Mutating a minibinder against a phosphatase-like domain

The target was the beta-lactamase hydrolase-like protein phosphatase-like domain-containing protein from Gammaproteobacteria.

Target sequence: MPPIDIDTLNLPQQGHPLAGVVTAGQPSASQFSAIKAAGVSKVINLRPATEDAGFDEAAVVQGLGMEYQVIPVAGPGDLSMNTAKALDKALYEAGDAGVLIHCASSNRVGALLALRAAWCQGASDKAALALGEAGGLTKMMPMVQQMLAEHKKE

Starting minibinder: MRRVYITEEEVRELARRAELVFSREVPGTRRGEYTFPLDEDGEARFIHVYRNRRGEYFYVEYNR

All structures here were predicted, and every verdict on binding came from scoring those models rather than from measurement.

1. The first candidate, V21I, scored level with the starting design. In the binder's second strand, V21 rested against L131 on a target helix, and isoleucine did the same. Both side chains are branched and hydrophobic, and the extra carbon found no new partner. The starting design remained the current lead.

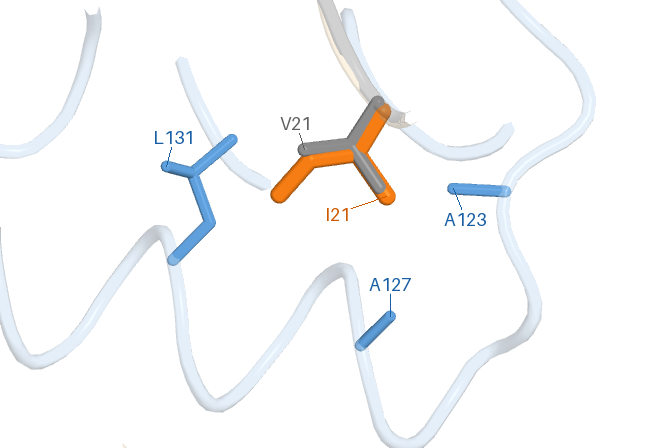
V21I near target A123, A127 and L131, with the old side chain in gray, the new one in orange and target residues in blue. Only one of the repeated predictions is pictured each time, with dashes for its possible hydrogen bonds; the discussion ignores those that don't recur across predictions.

2. R64Q, at the binder's C-terminus, made no real difference to the prediction. The arginine had only grazed target D7, and glutamine made no lasting contact, although the neighboring binder residue N63 settled against D7. The positive charge apparently contributed little, and the mutation was not kept.

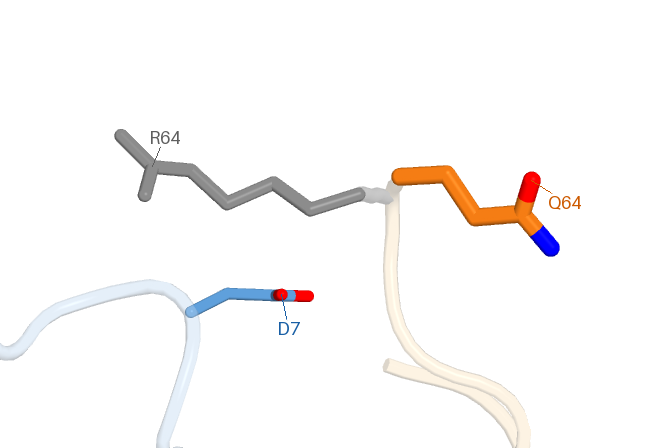
R64Q beside target D7.

3. A candidate combining E19Y, T35F and Y62F scored far below the current lead and was dropped. Binder E19 had hydrogen-bonded to target S124, T35 to the backbone of target A19, and Y62 to the backbone of target I4. Phenylalanine has no hydroxyl for such bonds, and tyrosine is a bulky, uncharged substitute for glutamate. Losing these polar attachments could explain the result, but the variant could not be placed reliably on the target, and no single mutation could be blamed.

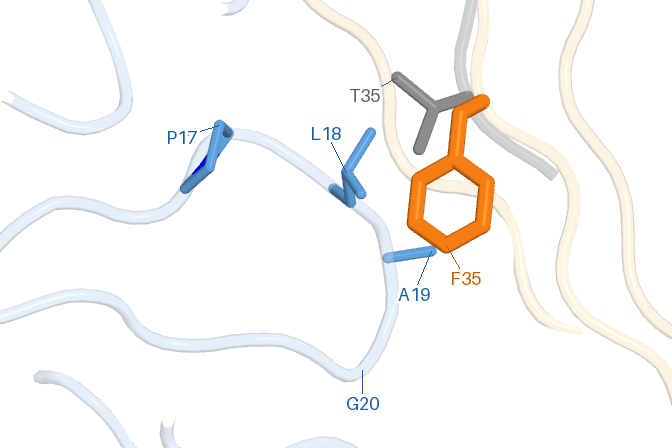
T35F, laid onto the earlier design's pose, near target P17, L18, A19 and G20.

4. E33G, in the binder's third strand, was predicted to boost binding greatly. The glutamate had lain against target M1 and A19, which glycine only brushed. Binder Y50 now reached target M1 and the binder's own M1 picked up target I4, while binder R31 lost touch with target M1. Removing a charged side chain from between nonpolar neighbors may have let the target's N-terminus settle more comfortably. This candidate became the current lead.

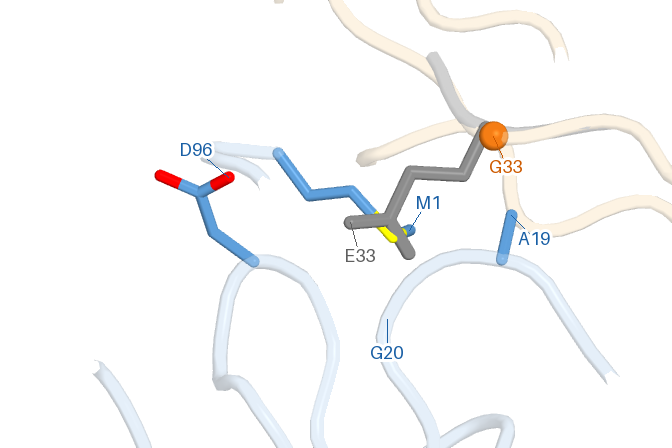
E33G with target M1, A19, G20 and D96.

5. With P37V, the next candidate came out ahead in the prediction. Neither residue at this third-strand position held a consistent contact with the target, so the benefit was probably indirect. Proline lacks a backbone NH and fits poorly in many strands, whereas valine favors them. Elsewhere, the backbone of binder V21 gained a hydrogen bond to target R116, and binder R51 paired backbone to backbone with target M1, though binder R24 lost its bond to target G95. V37 joined G33 in the current lead.

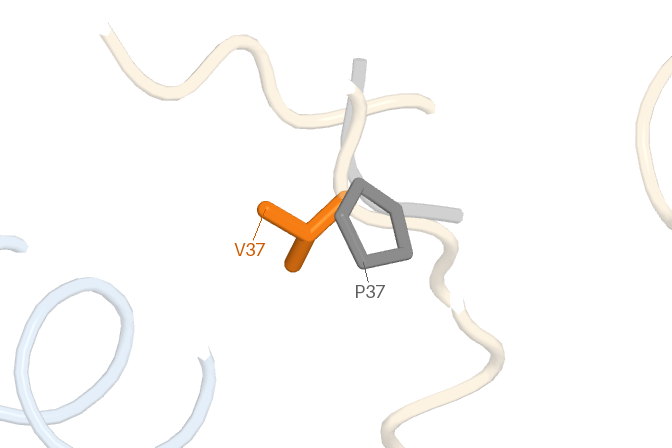
P37V, with no target residue close enough to be drawn.

6. F46L was neither superior nor inferior by the score. From the binder's fourth strand, phenylalanine had covered A130, L131 and A134 on a target helix. Leucine kept A134 and reached target P17, while binder V37 met target A127. One set of hydrophobic contacts seemed to have been traded for a comparable one, and the current lead was unchanged.

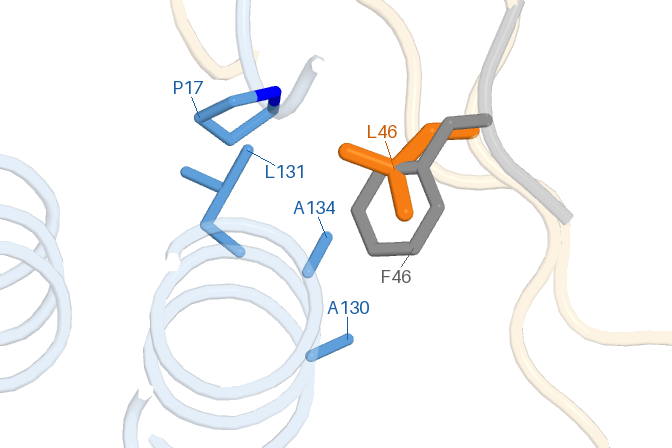
F46L among target P17, A130, L131 and A134.

7. Together, F22Y, R31I and F46L were expected to enhance affinity. In the second strand, Y22 kept the phenylalanine's contacts with target L18, L91 and R116. The loop residue R31 had formed a salt bridge with target D96, which isoleucine exchanged for a nonpolar contact with target M1. L46 lay against target P17, L131 and A134, and binder R24 recovered its bond to the backbone of target G95. F46L had been neutral alone, but this candidate could not show which mutation or combination helped. All three were carried into the current lead.

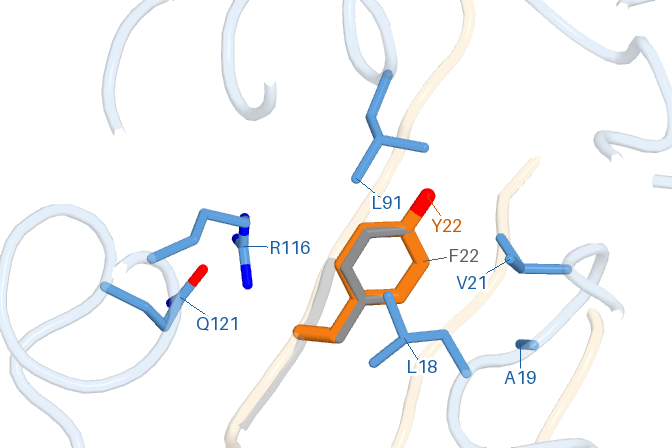
F22Y with target L18, A19, V21, L91, R116 and Q121.

8. D39Y left predicted binding about where it was. The aspartate, in the third strand, had formed a salt bridge with K126 on a target helix. Tyrosine instead leaned on that lysine and hydrogen-bonded to the backbone of target A127. The new interactions plausibly made up for the lost charge pair, but the current lead kept D39.

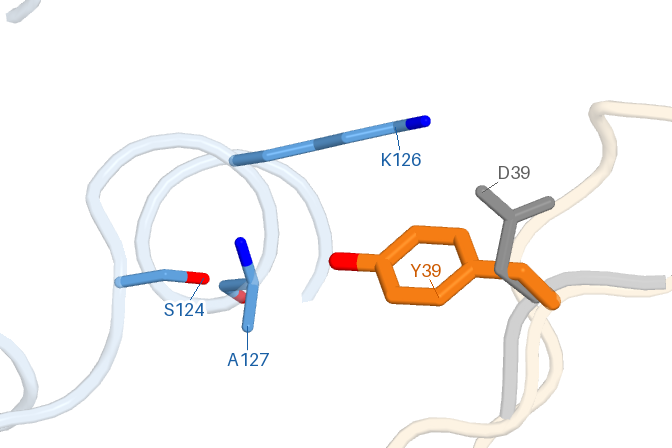
D39Y near target S124, K126 and A127.

9. The combination of E19Y, V21W and A44L came out far behind in the prediction. Y19 lost the glutamate's hydrogen bonds to target S124 and only skimmed K126 and A127. W21 kept neither the valine's contacts with target A123 and L131 nor its backbone bond to R116. L44, in the fourth strand, did reach target K126 and A130. Two large rings may have been too much for this stretch of the second strand, although their effects were not separated. The candidate was discarded.

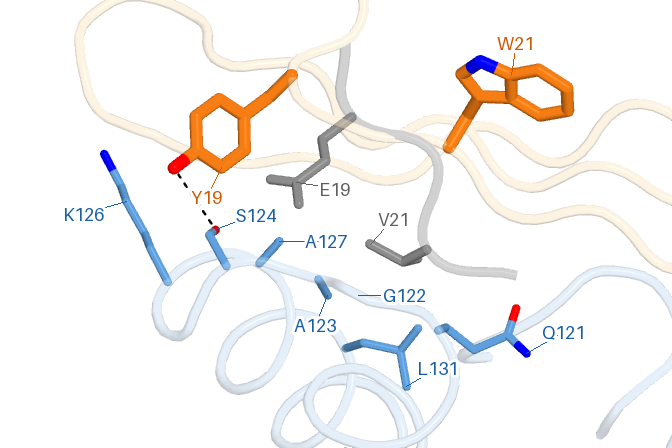
E19Y and V21W facing target Q121, G122, A123, S124, K126, A127 and L131.

10. M1F, at the binder's N-terminus, scored on a par with the current lead. Methionine had lain along P3, I4 and D5 in the target's N-terminal loop, and phenylalanine kept P3 and D5. A rigid ring seemed to offer no advantage over a flexible hydrophobic chain, so methionine stayed.

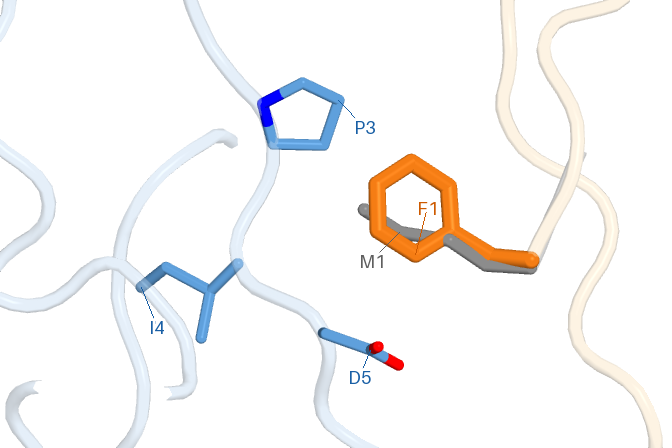
M1F alongside target P3, I4 and D5.

11. Y50M was not expected to change affinity appreciably. This fourth-strand tyrosine had touched target M1, P3 and A19 and hydrogen-bonded to the backbone of G20. Methionine retained only M1 and A19, while binder R3 found target P3 and binder Y62 found target H16. Those gains may have offset the losses, or nonpolar contact may have been the main requirement here. The current lead kept Y50.

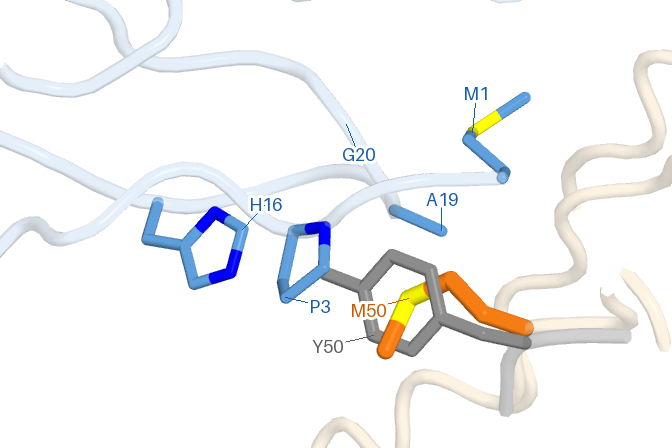
Y50M with target M1, P3, H16, A19 and G20.

12. The S23N candidate finished even with the current lead in the prediction. Serine, in the second strand, had hardly reached target Q121, whereas the longer asparagine formed a hydrogen bond with it. Such a bond can be worth little when both partners could bond to water instead, which may explain the tie. The mutation was left behind.

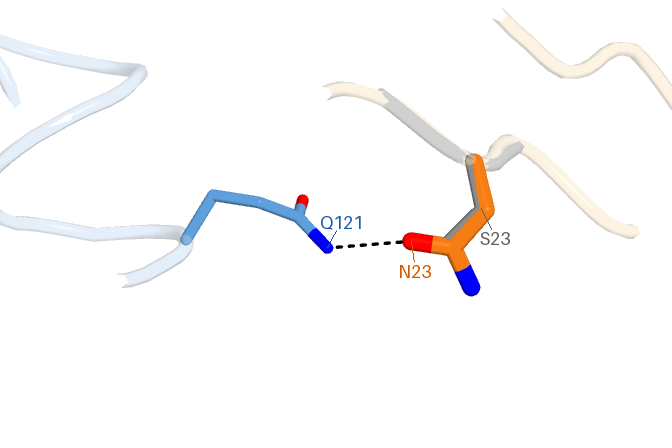
S23N next to target Q121.

13. E19A, N52S and F58L together were predicted to diminish binding sharply. Alanine could not make the glutamate's hydrogen bonds to target S124, and S52, in the fourth strand, lost a faint contact with target M1. In the fifth strand, L58 touched target M1 and P2 where phenylalanine had touched P3, and the binder's M1 came away from target P3, I4 and D5. This was another steep fall involving binder E19, now without added bulk, but the disturbance at the target's N-terminus could also have been responsible. None of the three was kept.

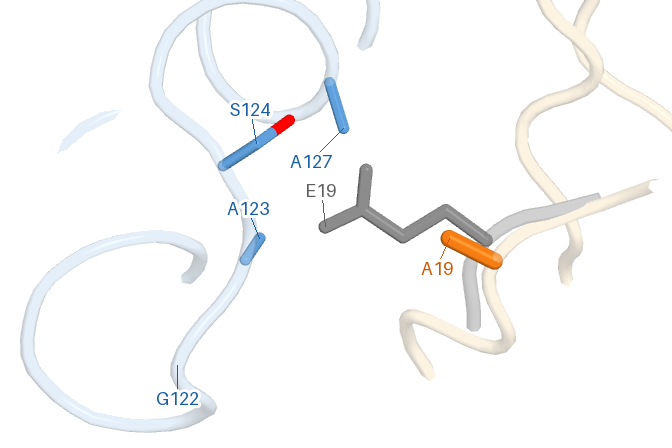
E19A near target G122, A123, S124 and A127.

14. Reversing a charge with R54E had essentially no effect on the score. Neither arginine nor glutamate at this binder loop position stayed in contact with the target, so there was no evident interaction to lose or gain. The current lead stood.

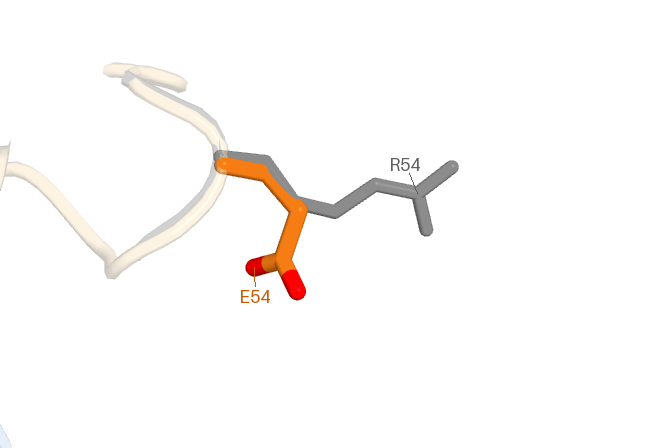
R54E, with no target residue within drawing range.

15. Y22F, which undid one mutation from candidate 7, scored about the same as the current lead. Both rings nestled against target L18, L91 and R116, although binder R24 lost its bond to the backbone of target G95. The hydroxyl therefore looked dispensable. With F46L also neutral alone, R31I became a plausible source of the earlier gain, but it had not been tested by itself. Y22 stayed.

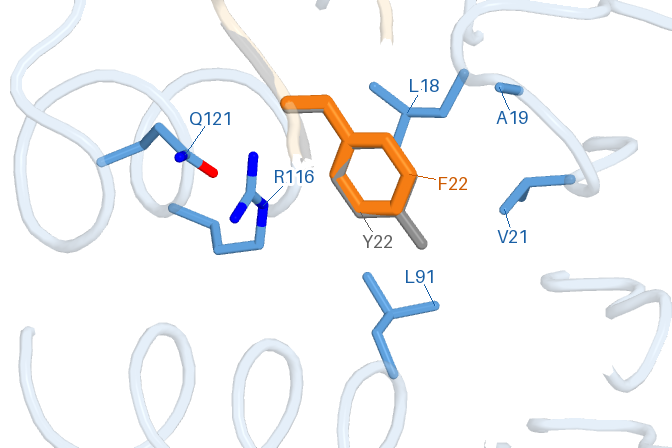
Y22F among target L18, A19, V21, L91, R116 and Q121.

16. R51Q was predicted neither to boost nor to diminish binding. This fourth-strand residue bonded to target M1 through the backbones of both chains, and glutamine preserved that bond. The arginine side chain thus seemed to matter little, and the mutation was not adopted.

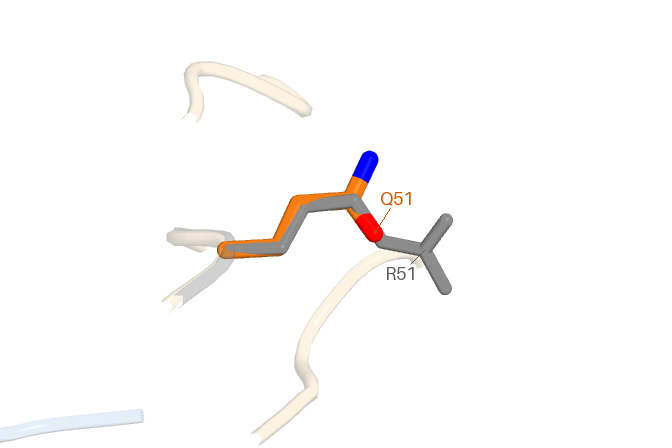
R51Q, with no target residue near enough to appear.

17. A candidate carrying L20F, P27Q and A44H tied with the current lead by the score. F20, in the second strand, spread over target Q121, A123 and L131, and H44 reached target K126 and A130, both improving on slight contacts. Against that, the loop residue Q27 largely lost proline's contact with target Y92. Binder V21 lost its backbone bond to target R116, and binder E19 lost its bond to the backbone of target S124 while keeping the one to its side chain. Gains and losses may have canceled, and the current lead was retained.

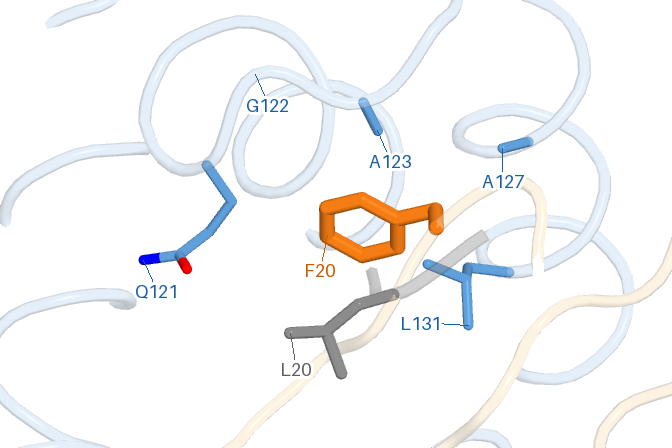
L20F against target Q121, G122, A123, A127 and L131.

18. G32M was inferior to the current lead by the score. At this third-strand position, glycine and methionine alike made only glancing contact with target M1. Binder I31 gained a backbone bond to target M1 and a contact with P2, but binder V21 lost target R116 and A123, and binder V26 lost target D96. Glycine permits backbone shapes that other residues resist, so replacing it may have shifted the preceding loop and strand. The mutation was rejected.

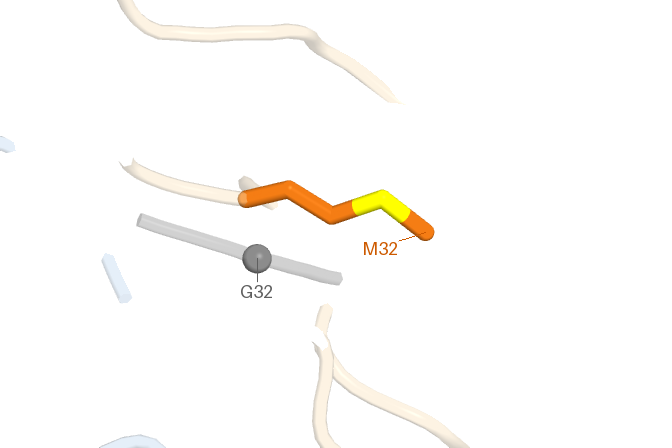
G32M, with no target residue close enough to be shown.

The best design overall was candidate 7, which carried F22Y, R31I, E33G, P37V and F46L. It scored far above the starting design, and its interface was predicted with confidence.

Final sequence: MRRVYITEEEVRELARRAELVYSREVPGTRIGGYTFVLDEDGEARLIHVYRNRRGEYFYVEYNR

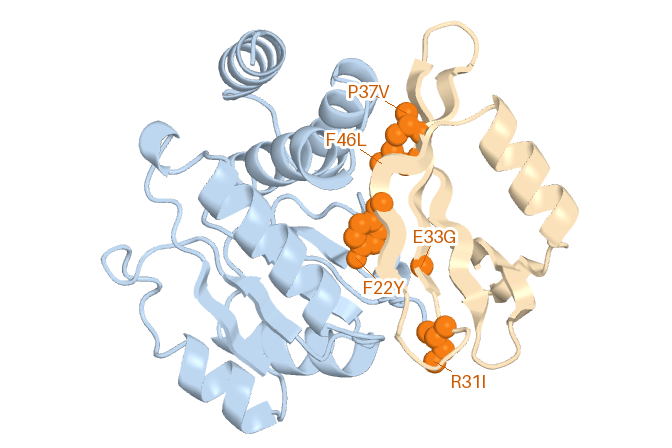
The whole final complex, with the target in pale blue, the binder in pale orange and side chains that differ from the start as orange spheres.

For this target, the predictions favored a binder whose strands combined nonpolar contacts with hydrogen bonds to the target's backbone. Binder T35, H48 and Y50 held the target loop from H16 to G20, and binder R24 bonded to target G20, G95 and A97. Binder M1, I31, Y50, F58, V60 and Y62 lined the target's N-terminal stretch. Most of these positions were never varied alone, so their importance was inferred from contacts.

The models accepted either phenylalanine or tyrosine at binder position 22, against target L18, L91 and R116. Near target L131, they accepted valine or isoleucine at 21 and leucine or phenylalanine at 46. The clearest single gains came from glycine at 33, which removed a charge beside target M1 and A19, and from valine in place of proline at 37. Side chains at 51, 54 and 64 mattered little in the swaps tried, and the salt bridge at 39 was replaceable.

The predictions also favored keeping glycine at binder position 32 and glutamate at 19, facing target S124. Every large loss involved replacing E19, though always alongside other mutations. Tryptophan at 21 and removal of the hydroxyls at 35 and 62 looked risky, with the same caveat. Adding bulk or another hydrogen bond was not in itself enough to improve predicted binding.